The target is the DUF3768 domain-containing protein from Hyphomicrobiales.

Target sequence: MVLSQSSDHQRKIAILNDAFRSTFLCGSVCVTAGVHLLGNGFVKAALLAVRDFDRFEDANDPYDEHDFGSLVVLERKLFWKIDYYDPSMTHGSEDPANGEITRRVLTVMLAEEY

Starting minibinder sequence: RPPDFYQLTQEEILSIWAEDPEEMLKILYDILEALEANPEILLERLRESLKRLYPRFAKYFEEKPPDPEFAEAFREVMMKLFRFAFDGWEEEEQ

Computed backbone of the complex, before any changes:
Amino acid sequence: MVLSQSSDHQRKIAILNDAFRSTFLCGSVCVTAGVHLLGNGFVKAALLAVRDFDRFEDANDPYDEHDFGSLVVLERKLFWKIDYYDPSMTHGSEDPANGEITRRVLTVMLAEEY
Amino acid sequence: RPPDFYQLTQEEILSIWAEDPEEMLKILYDILEALEANPEILLERLRESLKRLYPRFAKYFEEKPPDPEFAEAFREVMMKLFRFAFDGWEEEEQ
């Protein structure tokens, strides 16, 4: 019971993150200038790889929120992450499990940029 | 730390997907399946995205009529998404 309540909040965050990551709807998608400079074909390949990402492991997802990952696209190591903002995009969200008060931003970056 | 960013609009992302209409349709089915399994992800922002998505594709198909099989699948998934997302709202579907 205690696990289910804490797990429900984290599960809801993961569901919202997975839905956003796999559709790119209901949030903003950003790439770094480094990723952008690699060209539109690379950006498309990177976004499709992020869409299909499913390798959440304890080492890179300790809170089971599905908000970060690393992957290799066309021999470049990338990180992607989802950040949570309030609707004005000026502060962090007060509750990332509440999608109506949260604006999600997915950012794709080169590993060396991080 | 993170370098300068280039923010893509939802329209730019959908334009990349529209270069491959079959992938676009797969994404729409994935959205429908996610909503059916987890209705709590239906958000006002998802409703707004669906409103923007439909006229864009309707205009695209007016100019480039798809084969009947694709057109039927597209209508089916969009009708189901709109019914799911806009319970009691039917004017934009008609």

Every structure here, and every gain, loss or tie, is computed rather than measured.

## Round 1: P3K/N38I

Problem: Binder loop residue P3 has no steady partner, while N38, in another loop, touches target I15. What does P3K/N38I do?

Solution: Predicted affinity is about the same, so the starting design remains the incumbent. Neither new residue holds a target contact, and binder E40, I41 and R45 lose touch with target K12, L16 and R103, respectively. These particular contacts may contribute little.

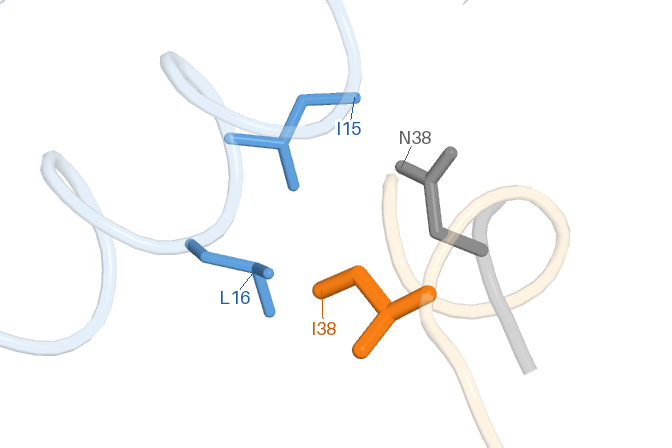
N38I near target I15 and L16, with the old side chain in gray, the new in orange and target residues in blue. Throughout, dashed lines are the polar contacts of just the one model drawn; only those that persist from model to model count as bonds in the text.

## Round 2: L8F

Problem: Binder loop residue L8 shares a backbone hydrogen bond with target V29 and leans on target L47. How does L8F fare?

Solution: The calculation has no real preference, and L8 stays. F8 keeps the hydrogen bond and reaches target V29, V31, V43 and L47. This hydrophobic patch seems to have room for a ring without rewarding it.

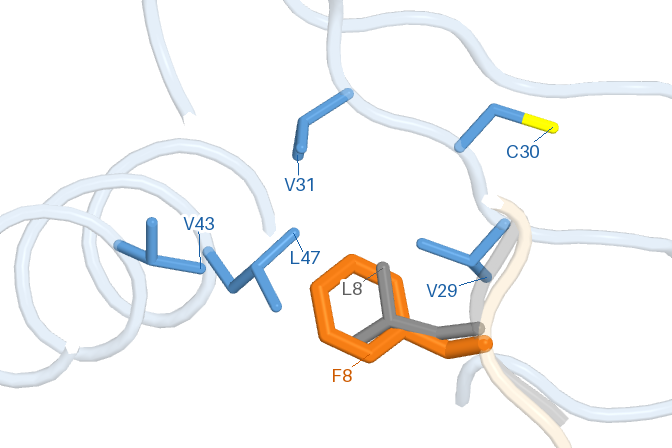
L8F among target V29, V31, V43 and L47.

## Round 3: E23Q

Problem: E23, in the binder's second helix, lies against target R51. What happens when E23Q removes its charge?

Solution: The variant is predicted to bind about as well and is not kept. Q23 still meets target R51, and binder S49 picks up target L25. A negative charge here appears dispensable in this design.

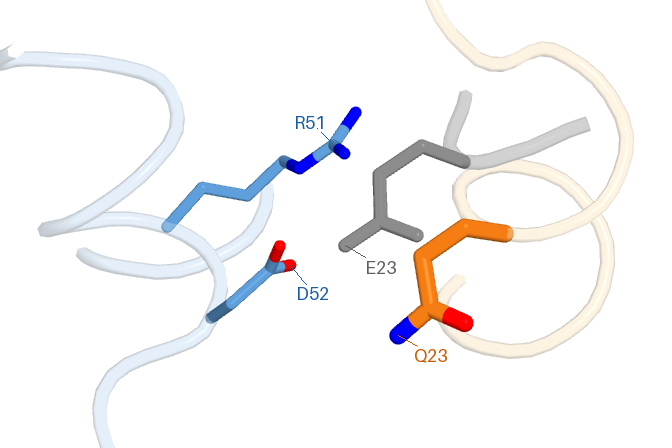
E23Q beside target R51 and D52.

## Round 4: F5K

Problem: F5, on the binder's strand, rests on target T32 and T107. What comes of trading its ring for a charged chain in F5K?

Solution: Predicted binding is essentially unchanged, and the incumbent stands. K5 lies along target C30 and T107 and hydrogen-bonds to the latter. Lysine's long carbon stem and polar tip may together make up for the ring.

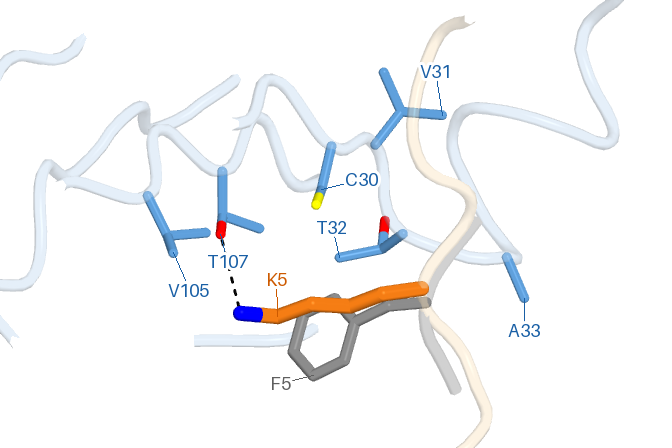
F5K with target C30, T32 and T107.

## Round 5: Q10T/L46E

Problem: Binder Q10, in the first helix, has no lasting target contact, and L46, in the third, touches target C26. What is the effect of Q10T/L46E?

Solution: The pair is neutral in the calculation and is left behind. T10 also lacks a partner, while E46 still touches target C26, perhaps because glutamate's carbon stem can stand in for part of leucine.

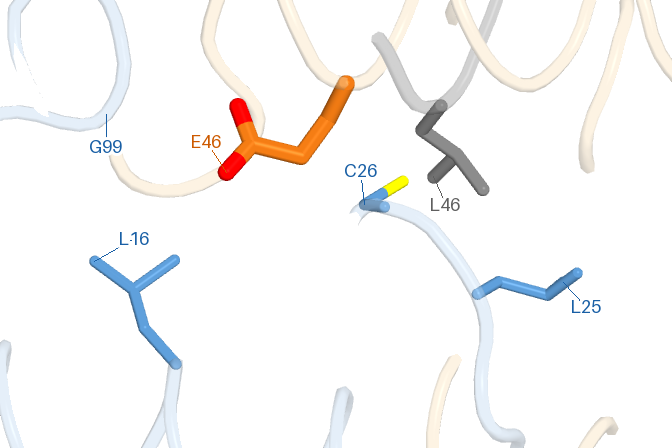
L46E near target L16, L25, C26 and G99.

## Round 6: E19Q/I31K

Problem: Binder loop residue E19 forms a salt bridge with target K44, and I31, in the second helix, sits against target T23. How does E19Q/I31K compare?

Solution: It is a poorer predicted binder, so the incumbent holds. The variant cannot be placed reliably on the target, leaving its contacts unknown. Removing the salt bridge's acid or putting a charge at a nonpolar contact could each be costly, but the effects cannot be separated.

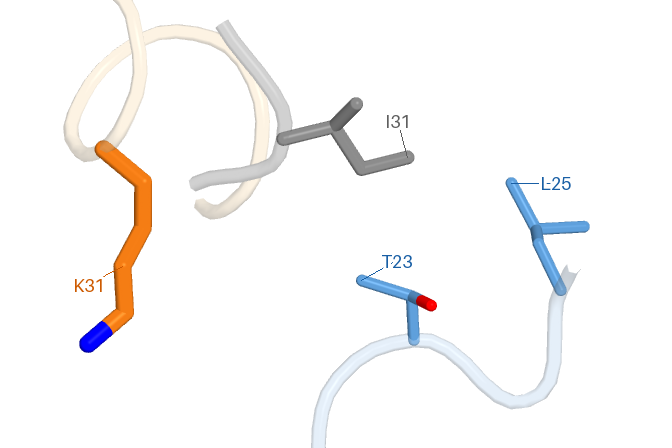
I31K in an overlay with target T23 and L25.

## Round 7: F5D/Y6S

Problem: On the binder's strand, F5 touches target T32 and T107, while Y6 touches target V31 and H36 and pairs with the V31 backbone. What follows from F5D/Y6S?

Solution: Predicted affinity is lower, and the pair is dropped. S6 keeps the backbone bond and contact with target V31 but not H36, and D5 has no stable partner. A short, charged aspartate may cover the target surface poorly, though this round isolates neither substitution.

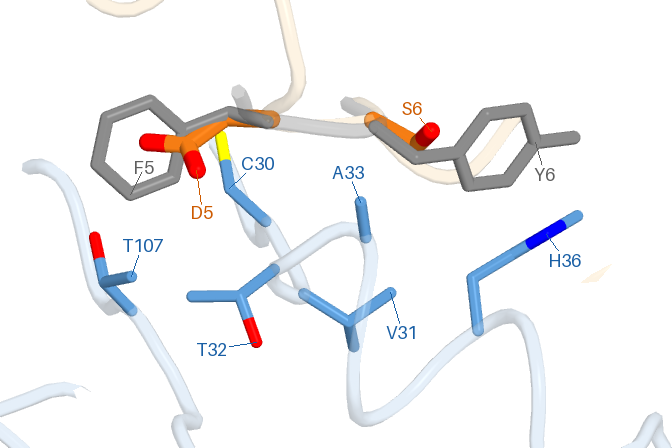
F5D/Y6S alongside target V31, T32, H36 and T107.

## Round 8: R1T/N38M

Problem: R1, at the binder's tip, makes no steady target contact, and binder N38 touches target I15. Does R1T/N38M make a difference?

Solution: Computed affinity stays about level, and neither substitution is retained. The binder shifts, bringing M38 onto target A19 and its P39 onto target L16, which binder I41 leaves. The gains and losses may simply cancel.

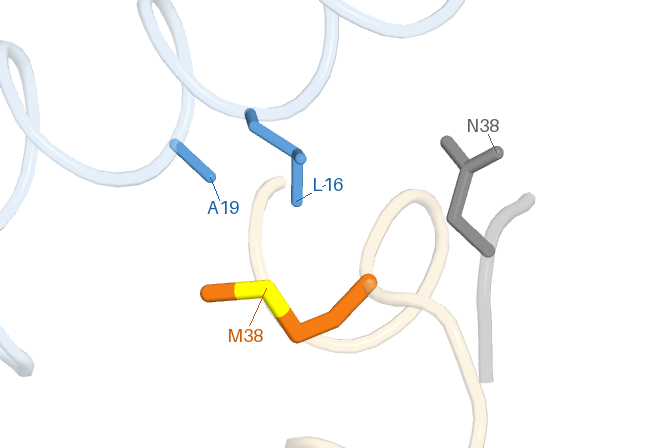
N38M with target L16 and A19.

## Round 9: Y6S/L46M

Problem: Binder Y6 lies against target V31 and H36, with a backbone bond to V31, and binder L46 meets target C26. Where does Y6S/L46M leave the design?

Solution: It is predicted to bind better and becomes the incumbent. S6 keeps only the backbone bond, which needs no ring. M46 spans target L25 and C26, and binder L42 now settles against target I15, L16 and A19. Flexible methionine may help seat the third helix, but neither substitution is tested alone. Since Y6S also appears in round 7, F5D becomes the likelier cause of that decline.

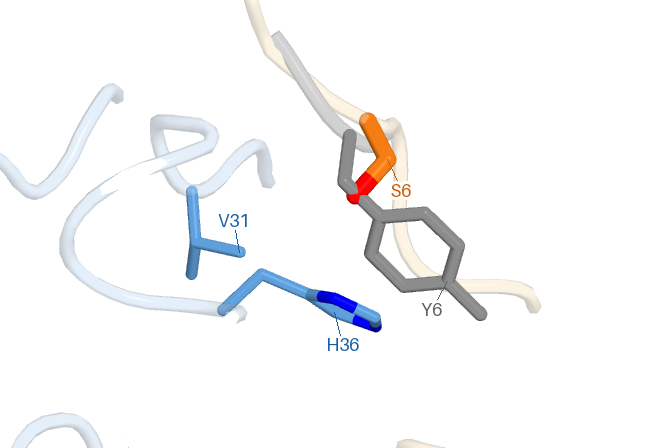
Y6S next to target V31 and H36.

## Round 10: I41W

Problem: I41, in the binder's third helix, nestles against I15 and L16 on a target helix. What does the larger side chain of I41W bring?

Solution: The substitution is strongly disfavored by the calculation, and I41 stays. W41 touches target K12 and L16, while binder I31 loses target T23 and L25 and binder N38 loses target I15. The bulky ring probably pries other parts of the binder away from their partners.

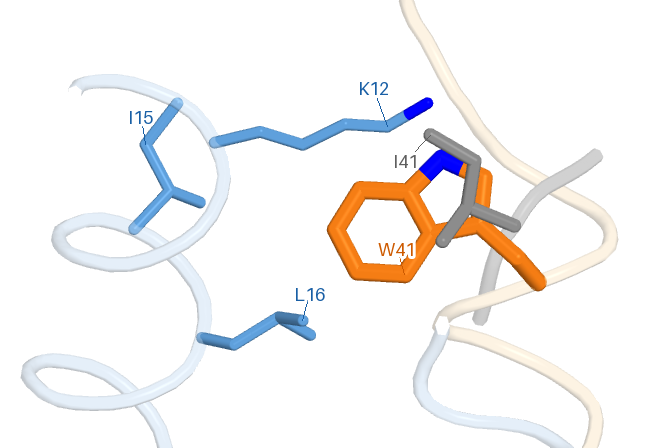
I41W with target K12, I15 and L16.

## Round 11: L53F

Problem: Farther along the same binder helix, L53 contacts target loop residue L25. How does L53F, which keeps the position hydrophobic, perform?

Solution: Predicted affinity is much lower, so the incumbent is unchanged. F53 finds no steady partner, and binder L42 comes away from target I15, L16 and A19. Shape seems to matter here, with the rigid ring perhaps disturbing how the helix sits.

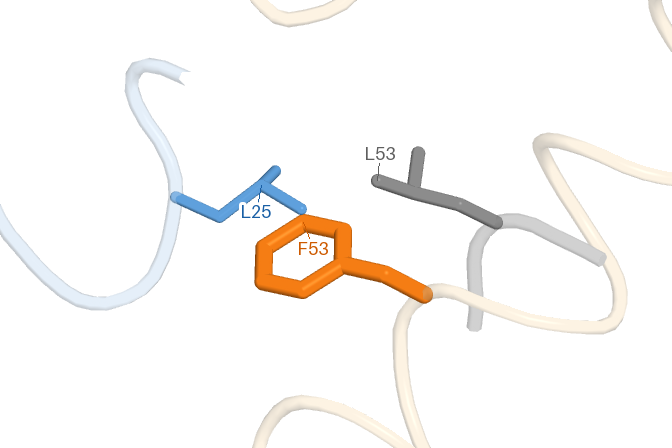
L53F near target L25.

## Round 12: F5M/L53R

Problem: In the incumbent, strand residue F5 covers target C30 and T32, and helical L53 touches target L25. What results from F5M/L53R?

Solution: This is a far poorer predicted binder and is discarded. No trustworthy arrangement of the complex emerges, so contacts cannot explain the result. Because binder position 5 tolerates lysine whereas L53F fares badly, losing L53 is the likelier cause, though F5M may contribute.

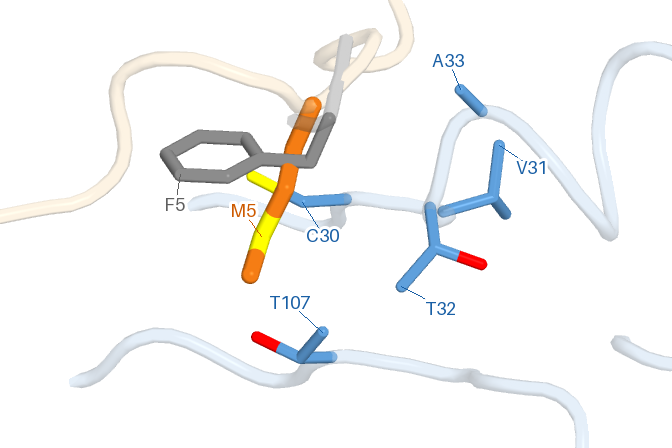
F5M with target C30, T32 and T107.

## Round 13: K26R

Problem: K26, in the binder's second helix, forms a salt bridge with target D52 while lying near the positive target R51. What does the charge-preserving K26R do?

Solution: The variant is predicted to bind worse, and lysine stays. R26 holds no target contact, and contacts around the binder's first helix rearrange. Arginine's broader charged group may be harder to fit beside target R51 while still reaching D52.

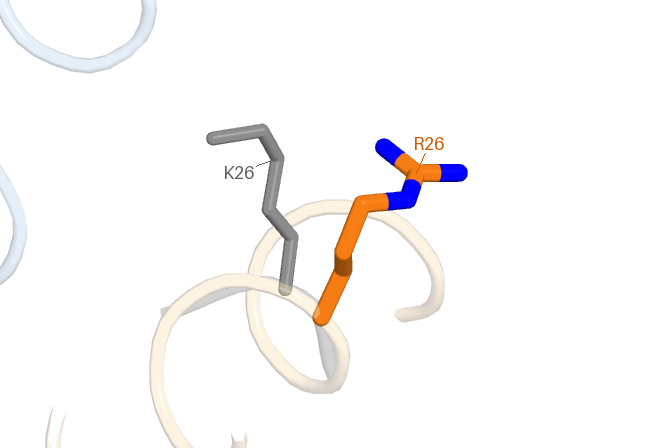
K26R, with no target residue near enough to be drawn.

## Round 14: K26E/E44N

Problem: Binder K26 sits by target R51 and bridges to target D52, while binder E44, in the third helix, has no regular partner. How does K26E/E44N turn out?

Solution: Predicted affinity is far lower, and the pair is rejected. E26 forms a salt bridge with target R51, and N44 only grazes target E100. Meanwhile binder I41 loses target I15, and binder L42 loses target I15 and L16. The new bridge apparently cannot repay the loss of the old one and of this packing, although either substitution could be responsible.

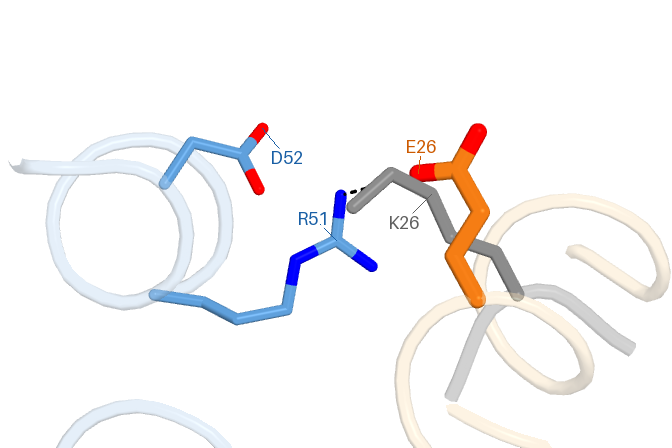
K26E beside target R51 and D52.

## Round 15: L42F

Problem: L42, in the binder's third helix, fits against target I15, L16 and A19. What happens with an aromatic ring there, in L42F?

Solution: The design is predicted to bind much worse, so L42 remains. F42 makes no sustained target contact, and binder R45 loses target G99. The patch on this target helix probably suits a branched leucine better than a wide, flat ring.

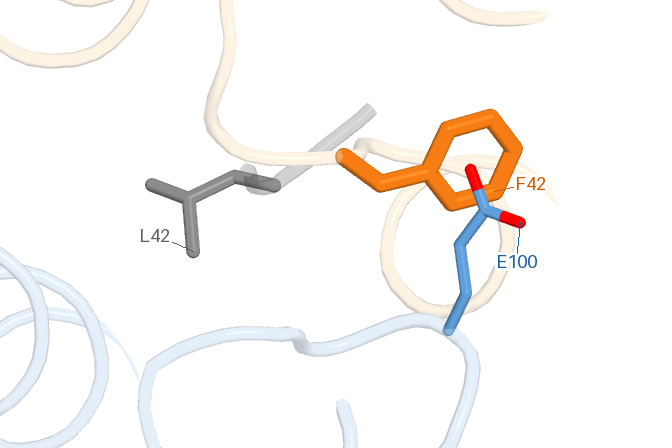
L42F with target E100.

## Round 16: W17V

Problem: W17, in the binder's first helix, leans on target F24. What is the effect of shrinking it with W17V?

Solution: The substitution is favored by the calculation and joins Y6S/L46M in the incumbent. V17 contacts target L47 and L48, and neighboring binder I16 gains target V43. A small hydrophobic side chain likely lets the first helix lie more snugly along this target helix.

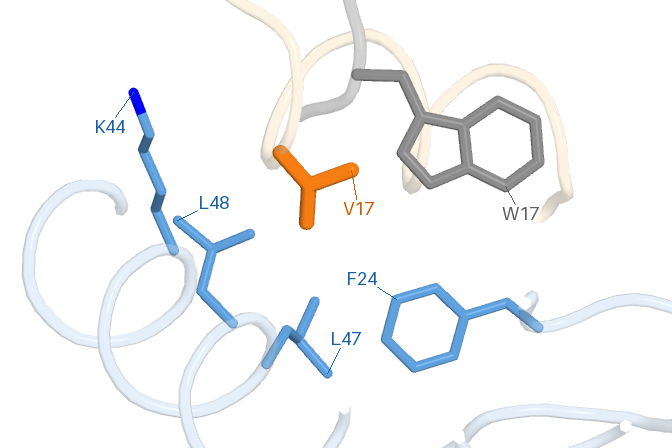
W17V among target F24, K44, L47 and L48.

## Round 17: E44D/R45Y

Problem: In the binder's third helix, E44 has no steady partner, while R45 touches target L16, C26 and G99 and hydrogen-bonds to the C26 backbone. How does E44D/R45Y fare?

Solution: It is a better predicted binder, and both substitutions are kept. D44 has no steady partner either, and Y45 repeats arginine's contacts, hydrogen bond included, so the contacts do not explain the gain. A neutral ring may suit this largely nonpolar site, but a contribution from E44D cannot be excluded.

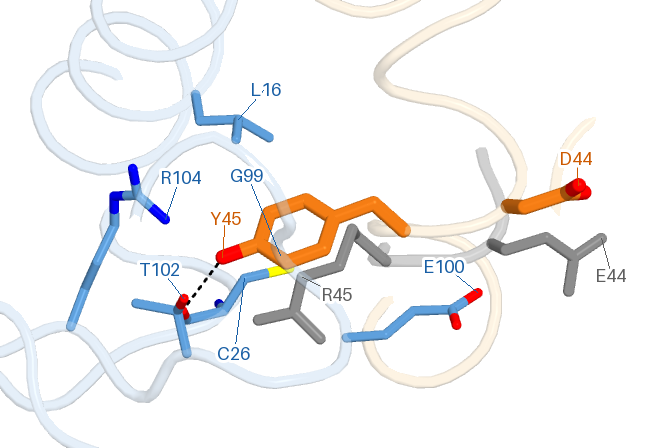
E44D/R45Y near target L16, C26, G99 and E100.

## What this target wants

The best design carries Y6S/W17V/E44D/R45Y/L46M. It is predicted to bind far better than the start, and its interface is modelled with confidence.

Final sequence: RPPDFSQLTQEEILSIVAEDPEEMLKILYDILEALEANPEILLDYMRESLKRLYPRFAKYFEEKPPDPEFAEAFREVMMKLFRFAFDGWEEEEQ

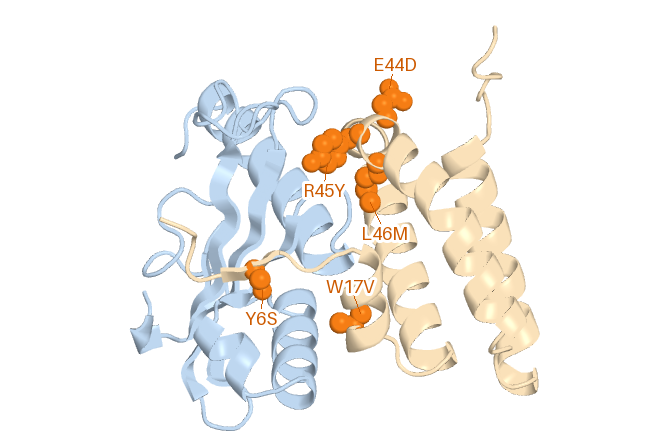
The whole final complex, with the target in pale blue, the binder in pale orange and side chains that differ from the start as orange spheres.

The predictions favor a closely fitted hydrophobic face on the binder's third helix. Branched aliphatic residues at 41 and 42 cover the patch formed by target I15, L16 and A19, and leucine at 53 meets target L25. Methionine at 46 spans target L25 and C26, and tyrosine at 45 combines packing with a hydrogen bond to the target C26 backbone, though each is favored only as part of a pair.

Binder residues 4, 6 and 8 hold target A33, V31 and V29 through backbone hydrogen bonds, and side chains in this stretch have more freedom. Serine serves at 6, leucine or phenylalanine at 8, and phenylalanine or lysine at 5. In the first helix, the calculation prefers valine to tryptophan at 17, facing target L47 and L48.

Binder acids E19 and E23 pair with target K44, and binder D30 with target R51. Lysine is the preferred residue among those tried at binder position 26, although its salt bridge to target D52 is absent from the final model.

The predictions argue most clearly against aromatic bulk at binder positions 41, 42 and 53, and also against arginine at 26. F5D/Y6S, E19Q/I31K, F5M/L53R and K26E/E44N are disfavored as pairs. Overall, they favor keeping the third helix seated over adding larger side chains or isolated new contacts.